# Editing an antibody Fv against YtxJ

The target is the bacillithiol system redox-active protein YtxJ from Acidobacteriota, or possibly one domain of it: MKAQFKEFYEVEKLEELFKASHNKPVVFFKHSMTCPISKNVLREIAEVDSEIWLMVVQDARKVSNAFAEKTGIKHESPQTVVIKDGKPIYNASHYDATASDVESVISEFEAVK

The starting antibody Fv is: VH: EVQLVESGGGLVQPGGSLRLSCAASGLTFNGNPMRWVRQAPGKGLEWVSLILSSGYAVYADSVKGRFIISRHNSKNILYLQMNSLRAEDTAVYFCARLIKRLKKEVWGQGTAVTVSA VL: DIQLTQSPSFLSASVGDRVTITCRASQGISKYAAWYQQKPGRAPKLLIYAASNLASGVPSRFSGSGSGTVFTLTISSLQPEDFATYYCQQHKKFPYTFGQGTKLEIK

Structure prediction before any mutation:
Amino acid sequence: MKAQFKEFYEVEKLEELFKASHNKPVVFFKHSMTCPISKNVLREIAEVDSEIWLMVVQDARKVSNAFAEKTGIKHESPQTVVIKDGKPIYNASHYDATASDVESVISEFEAVK
Amino acid sequence: EVQLVESGGGLVQPGGSLRLSCAASGLTFNGNPMRWVRQAPGKGLEWVSLILSSGYAVYADSVKGRFIISRHNSKNILYLQMNSLRAEDTAVYFCARLIKRLKKEVWGQGTAVTVSA
Amino acid sequence: DIQLTQSPSFLSASVGDRVTITCRASQGISKYAAWYQQKPGRAPKLLIYAASNLASGVPSRFSGSGSGTVFTLTISSLQPEDFATYYCQQHKKFPYTFGQGTKLEIK
């Protein structure tokens, strides 16, 4: 019952994850280590039972910027984005993110047996 | 202070169309899901539709294919386009949003839709 | 869809009473239950979110509990202004369905 956070730093990995989003939703979280709001929202998102791909802005500036360019979503931290079929289907900045909405969005694409 | 005001309700014949609007003030739509909930006369609450900030929309089965939720972020207006209306769509329609930072939800006053021959 | 069934559907109680309303989900919804109060002619008001968290401005006599499939709303000491209909709602899975409601009448 809890998030599996996975950090990444390379634009190449970002492209792989967007391609993988055609099979199932991919959850991204932009985190700022110096932002109290980001720490609180990270705690909320940690309740989502999914892999969550983490971009720590202080250490992953290049891929964070590439994400914003690729999606057209203004960079903010914290920021929670779910990608399906290469497109953002959920986008929430700061306290707007809720674990329940993210789980509900993911559930829309659960595989049928 | 955040306020939501619905408008656009009225009397319409079966098969007709109507567009509801929900105007927000005091806070922008960015990042917040917006939703429509309806209540038929003397009945309980029914979730109708939700739109995420991304534009991803979800509908109750009873309205899927007939209703279209949309949002205009720069104007802070939420819409519900209702097509192929039926008598069972008669209800007061509320728009609502969660303000998580304030631990509250804001609801509009509702707008009445009557579908009658 | 996840069906929510409230019990009782109607409840009559006196000022000062402890009142409990139950919401039962047709499948697990984790902690993703909310409770609403609605007075005639008005929009619903959020009371409890995530099963047990009190919404802003809601009196402390209201409380919620539960997880999984069974959730309760409790009013520890009923007041005259608590005359209303109460709804549960789940936020686990779209569509975010409501219970059928519990009408609370004050004796």
């Amino acid at each position: 019952m809890k998030a599996q956070f996975k950090e990444f730093y390379e634009v190449e990995k970002l492209e792989e994850l967007f391609k993988a989003s055609h099979n199932k939703p991919v959850v991204f979280f932009k985190h700022s280590m110096t932002c109290p709001i980001s720490k609180n929202v990270l705690r909320e998102i940690a309740e989502v039972d999914s892999e969550i791909w983490l971009m720590v802005v202080q250490d992953a500036r290049k891929v964070s910027n590439a994400f914003a360019e690729k999606t057209g979503i203004k960079h903010e931290s914290p920021q929670t984005v779910v990608i399906k079929d290469g497109k953002p289907i959920y986008n929430a900045s700061h306290y707007d993110a809720t674990a329940s909405d993210v789980e509900s969005v993911i559930s829309e694409f659960e595989a049928v047996k | 202070e955040v306020q939501l005001v619905e408008s656009g309700g009225g009397l319409v014949q079966p098969g007709g169309s109507l567009r509801l609007s929900c105007a927000a003030s005091g806070l922008t739509f960015n990042g917040n899901p917006m939703r429509w909930v309806r209540q038929a006369p003397g009945k309980g609450l029914e979730w109708v539709s939700l739109i995420l900030s991304s534009g991803y929309a979800v509908y109750a089965d009873s309205v899927k294919g007939r209703f279209i939720i949309s949002r205009h972020n720069s104007k802070n207006i939420l819409y519900l386009q209702m097509n192929s209306l039926r008598a069972e769509d008669t209800a007061v329609y509320f728009c609502a949003r969660l303000i998580k930072r304030l631990k509250k939800e804001v609801w509009g006053q509702g707008t009445a839709v009557t579908v009658s021959a | 869809d996840i069906q929510l069934t409230q019990s009782p559907s109607f409840l009559s109680a006196s000022v000062g009473d402890r009142v409990t309303i139950t919401c039962r989900a047709s499948q697990g919804i984790s902690k993703y239950a909310a409770w609403y109060q609605q007075k005639p002619g008005r929009a619903p008001k959020l009371l409890i979110y995530a099963a047990s968290n009190l919404a802003s401005g809601v009196p402390s006599r209201f409380s919620g509990s539960g997880s999984g499939t069974v959730f309760t709303l409790t009013i520890s000491s009923l007041q005259p202004e608590d005359f209303a209909t109460y709804y549960c709602q789940q936020h686990k899975k779209f569509p975010y369905t409501f219970g059928q409601g519990t009408k609370l009448e004050i004796k």

The site spans a target strand (Pro88 to Ala92), a loop containing Tyr95, Asp96 and Thr98, and a helix (Ala99 to Phe109) bearing the acidic Asp101, Glu103 and Glu108. Numbering is sequential along each chain. Binder residues are marked heavy or light, and all others belong to the target.

Every structure and binding effect described here is predicted by computation, not measured. Each candidate is an edit of the incumbent, the best design so far, and is compared with it.

## Light Phe94Ser

Light Phe94Ser comes out far behind in the prediction. In CDR-L3, the phenylalanine rests against Ser104, Val105 and Glu108. The serine candidate yields no reliable binding geometry, plausibly because a small polar group cannot cover that stretch of helix.

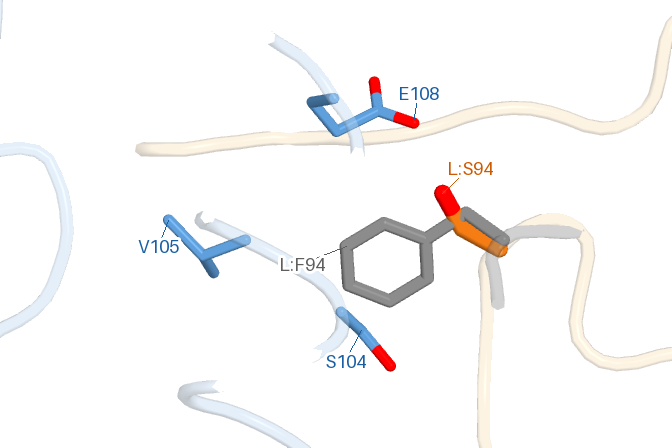
Light Phe94Ser overlaid on the incumbent's pose near Ser104, Val105 and Glu108, with the old side chain gray, the new one orange and target residues blue. Only one of the repeated predictions is pictured each time, with dashes for its possible hydrogen bonds; the description keeps to bonds found in a majority of the models.

## Light Lys92Gln

The prediction puts light Lys92Gln far behind. This CDR-L3 lysine forms a salt bridge with Glu103, while its backbone hydrogen-bonds to Ser104. Glutamine removes the positive charge, a likely cost beside an acidic residue, and the complex cannot be modelled with confidence.

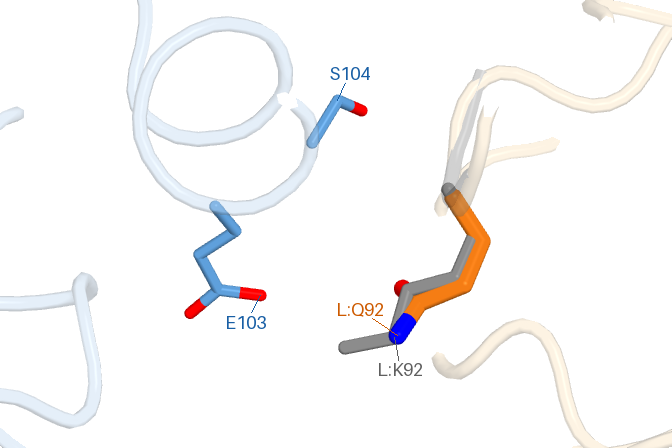
Light Lys92Gln overlaid on the incumbent's pose near Glu103 and Ser104.

## Heavy Pro33Glu

Heavy Pro33Glu comes out about level. The CDR-H1 proline only grazes Asp101, whereas glutamate brings a like charge close to it. Elsewhere, the heavy Lys100 salt bridge to Glu44 and the light Tyr96 hydrogen bond to Asp101 disappear, and the light His91 backbone gains a bond to Ser100. These contacts do not explain why the cost is negligible. The starting design remains the incumbent.

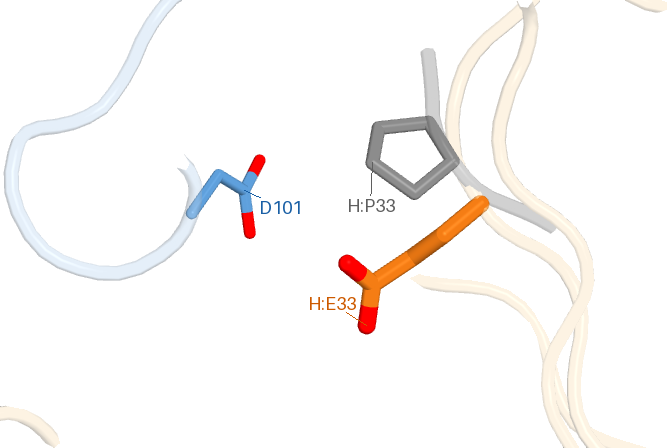
Heavy Pro33Glu beside Asp101.

## Heavy Asn32Glu

With heavy Asn32Glu, the candidate falls far behind in the prediction. The CDR-H1 asparagine lies against Asp96. Glutamate is longer and negatively charged, and may fit poorly there, but no dependable model of the complex emerges to show how.

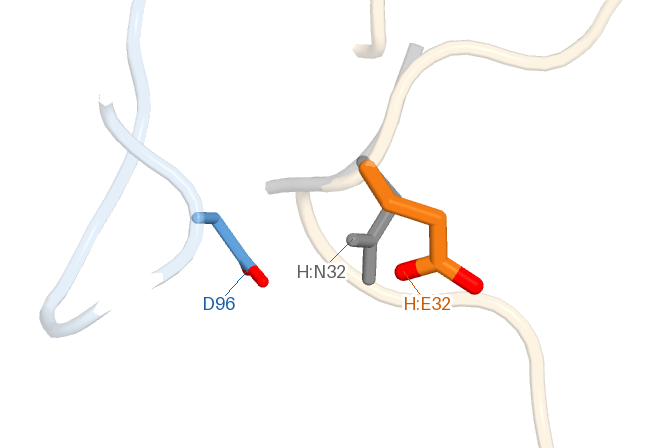
Heavy Asn32Glu beside Asp96.

## Light His91Leu

Light His91Leu comes out ahead in the prediction and becomes the incumbent. The CDR-L3 histidine hydrogen-bonds to Ser104 through its backbone. Leucine makes only glancing contact with Ser100 and Ser104, while neighbouring light Lys92 now packs against Glu103. The benefit may be indirect, with the nonpolar side chain helping the loop settle against the helix.

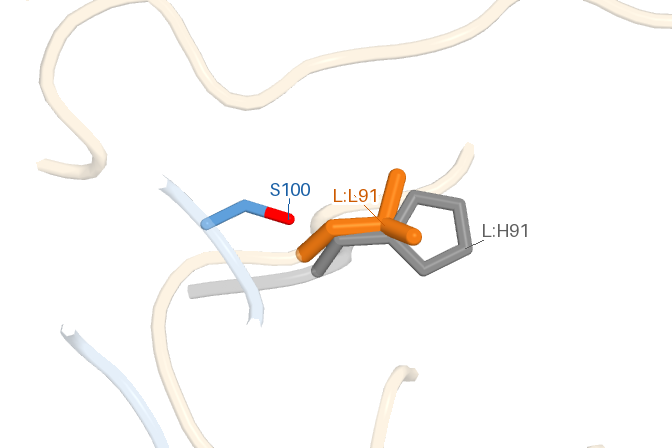
Light His91Leu beside Ser100.

## Heavy Leu52Asn

Heavy Leu52Asn lands far behind the incumbent. The CDR-H2 leucine packs against Tyr90 on the target strand. Asparagine is similar in size but polar, and its binding geometry is uncertain, which suggests that this aromatic neighbour needs a hydrophobic partner.

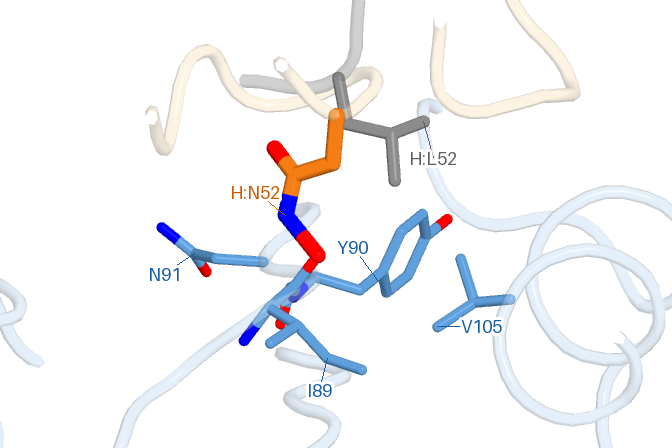
Heavy Leu52Asn with Ile89, Tyr90, Asn91 and Val105.

## Light Tyr32Thr

For light Tyr32Thr, the predicted result is far behind. The CDR-L1 tyrosine covers Ala99, Ser100 and Glu103 and hydrogen-bonds to Glu103. Threonine retains a hydroxyl but probably lacks the reach and surface to do the same work. No trustworthy arrangement of the complex is found.

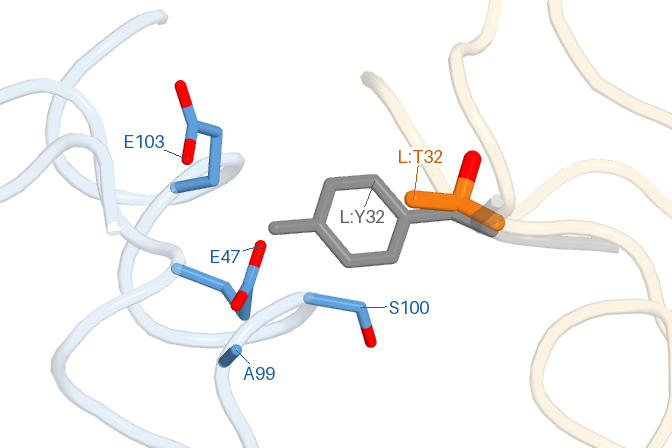
Light Tyr32Thr overlaid on the incumbent's pose near Glu47, Ala99, Ser100 and Glu103.

## Light Lys92Arg

Light Lys92Arg moves ahead in the prediction and joins light Leu91 in the new incumbent. Before the edit, lysine packs against Glu103 and bonds to Ser104 through its backbone, but no longer makes its original salt bridge. Arginine keeps both contacts, restores the bridge and adds a hydrogen bond to Ser107. Its broad guanidinium group, with several hydrogen-bond donors, seems suited to spanning two residues a helical turn apart.

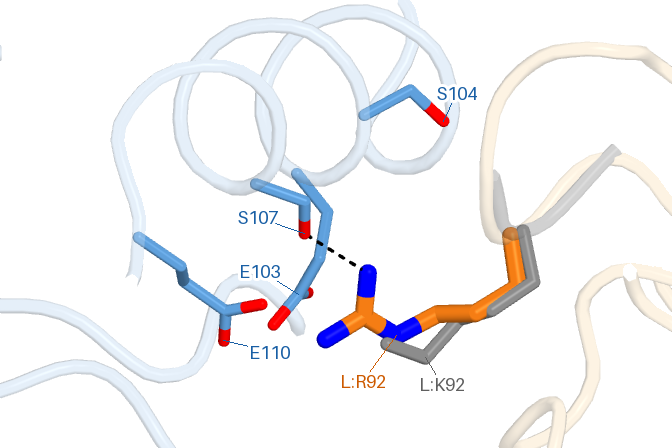
Light Lys92Arg with Glu103, Ser104, Ser107 and Glu110.

## Light Phe94Val

Light Phe94Val comes out far behind, with no reliable model of the complex. Valine is hydrophobic but offers much less surface than the ring lying across Ser104, Val105 and Glu108. Together with the serine result, this suggests that size matters here and nonpolar character alone is insufficient.

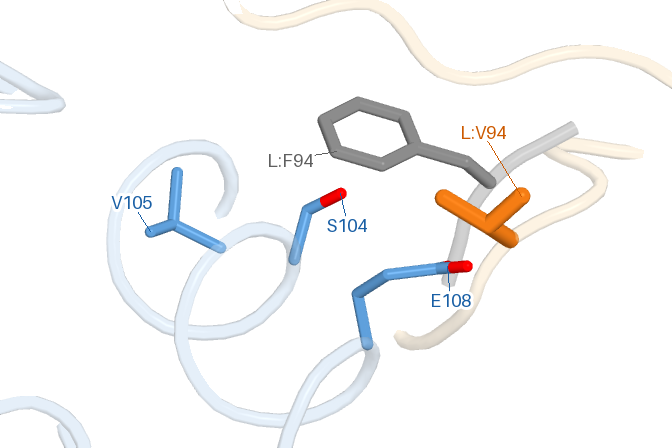
Light Phe94Val beside Ser104, Val105 and Glu108.

## Light Tyr32Gly

The prediction leaves light Tyr32Gly far behind. Glycine removes the entire side chain that covers Ala99, Ser100 and Glu103, and the binder's placement becomes uncertain. As with threonine, the missing ring is the likely cause.

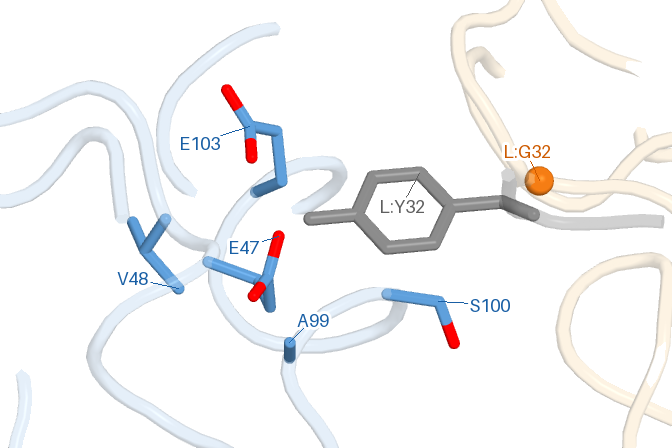
Light Tyr32Gly overlaid on the incumbent's pose near Glu47, Val48, Ala99, Ser100 and Glu103.

## Heavy Asn32Asp

Heavy Asn32Asp roughly ties with the incumbent and is not kept. Asparagine, which now both touches and hydrogen-bonds to Asp96, gives way to a like charge close to that residue. Heavy Tyr56 also loses its packing against Glu108. Since aspartate is tolerated, charge alone is unlikely to explain the earlier glutamate result.

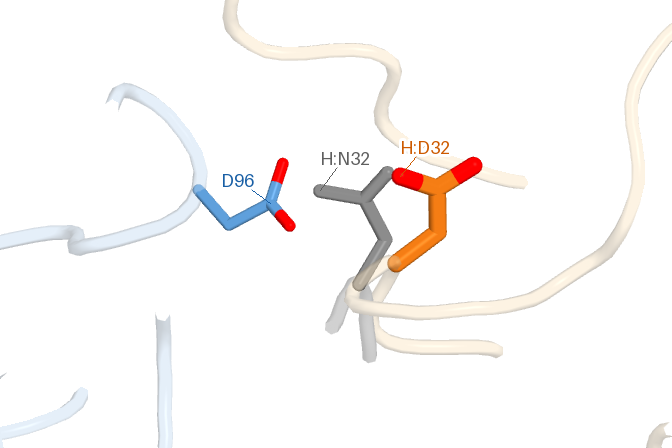
Heavy Asn32Asp beside Asp96.

## Heavy Asn32Lys

Heavy Asn32Lys comes out neither ahead nor behind, so asparagine stays. Lysine preserves the packing on Asp96 and exchanges the hydrogen bond for a salt bridge, while heavy Lys100 gains contact with Ala97. An added charge pair thus brings no predicted gain. Glutamate's setback may reflect length and negative charge combined, although it was tested on an earlier incumbent.

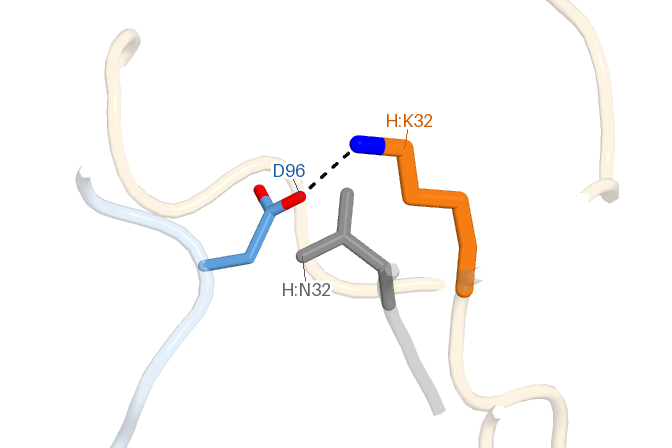
Heavy Asn32Lys beside Asp96.

## Heavy Lys100Pro

Heavy Lys100Pro comes out ahead in the prediction and is carried forward with the two light edits. The CDR-H3 lysine makes a salt bridge with Glu44, hydrogen-bonds to the Ala97 backbone and packs against Tyr95 and Thr98. Proline retains only the packing, while heavy Asn32 gains a bond to the Asp96 backbone. Proline may stiffen the loop in a useful shape, and the lost polar contacts may have been worth little in competition with water.

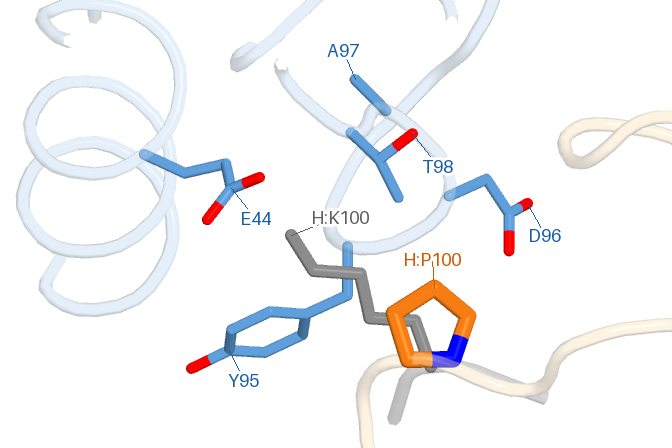
Heavy Lys100Pro with Glu44, Tyr95, Asp96, Ala97 and Thr98.

## Light Arg92Gln

Light Arg92Gln drops far behind. In this incumbent, arginine packs against Glu103 and hydrogen-bonds to that residue's backbone and to Ser107. Glutamine keeps only the bond from its own backbone to Ser104. Shorter and neutral, it apparently cannot replace either basic residue.

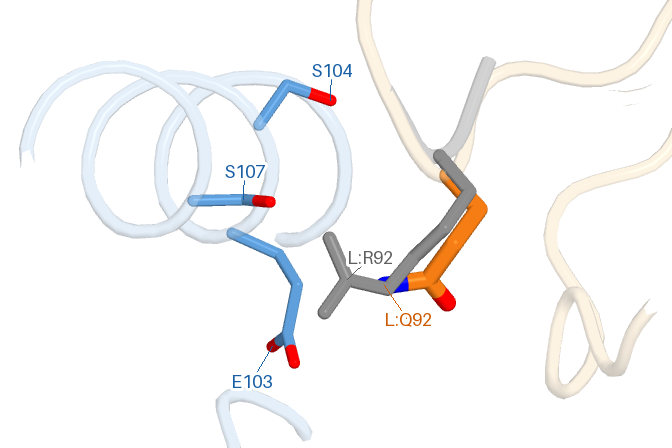
Light Arg92Gln with Glu103, Ser104 and Ser107.

## Light Arg92Pro

The prediction places light Arg92Pro far behind. Proline bonds to Ser104 through its backbone, including a new backbone-to-backbone link, but loses the contacts with Glu103 and Ser107. Backbone bonding seems unable to compensate for the long, charged side chain.

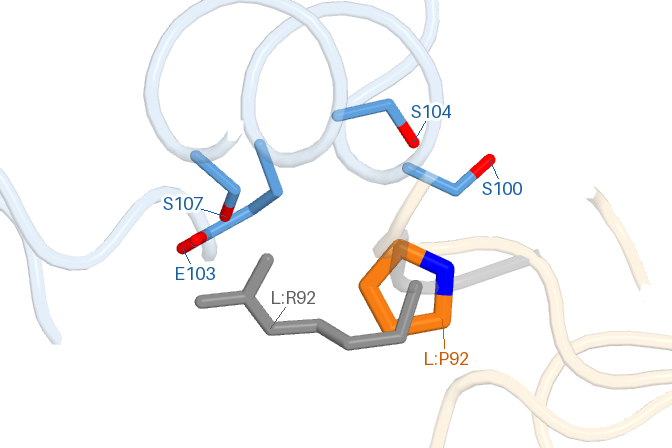
Light Arg92Pro with Ser100, Glu103, Ser104 and Ser107.

## The resulting design

The best design combines light His91Leu + light Lys92Arg + heavy Lys100Pro. It comes out far ahead of the start in the prediction, with a confidently modelled interface.

Its sequence is: VH: EVQLVESGGGLVQPGGSLRLSCAASGLTFNGNPMRWVRQAPGKGLEWVSLILSSGYAVYADSVKGRFIISRHNSKNILYLQMNSLRAEDTAVYFCARLIPRLKKEVWGQGTAVTVSA VL: DIQLTQSPSFLSASVGDRVTITCRASQGISKYAAWYQQKPGRAPKLLIYAASNLASGVPSRFSGSGSGTVFTLTISSLQPEDFATYYCQQLRKFPYTFGQGTKLEIK

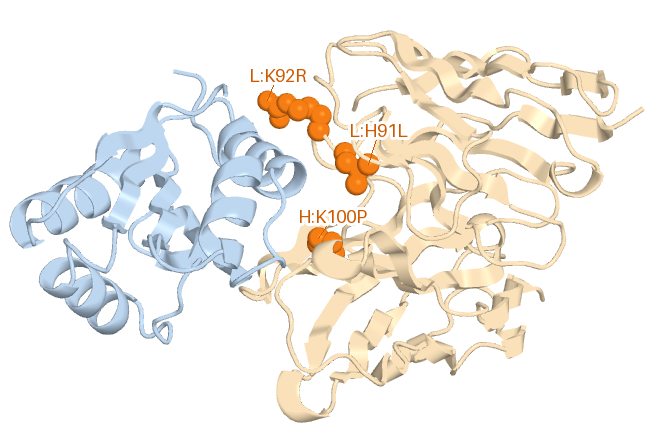
The final complex, with the target pale blue, the binder pale orange and side chains that differ from the start shown as orange spheres.

## What this target wants

Along the helix, the predictions favor large aromatic side chains at light 32 and light 94, a long basic one at light 92, preferably arginine, and leucine over histidine at light 91. Light Tyr96 adds hydrogen bonds to Asp101 and Ser104, though its importance is untested.

On the heavy side, they favor hydrophobic leucine at 52, against Tyr90 and Val105, and proline over lysine at 100, against Tyr95 and Thr98. Heavy Ser53 and Ser54 bond to the strand's backbone, and heavy Tyr56 meets Glu108 and Phe109, but these too are untested. Heavy 33 tolerates glutamate, and heavy 32 accepts asparagine, aspartate or lysine.

The predictions argue against shrinking light Tyr32 or Phe94, neutralizing light 92, making heavy 52 polar or placing glutamate at heavy 32. Despite the site's acidity, they reward positive charge only in particular places, so each salt bridge needs to be judged in its own setting.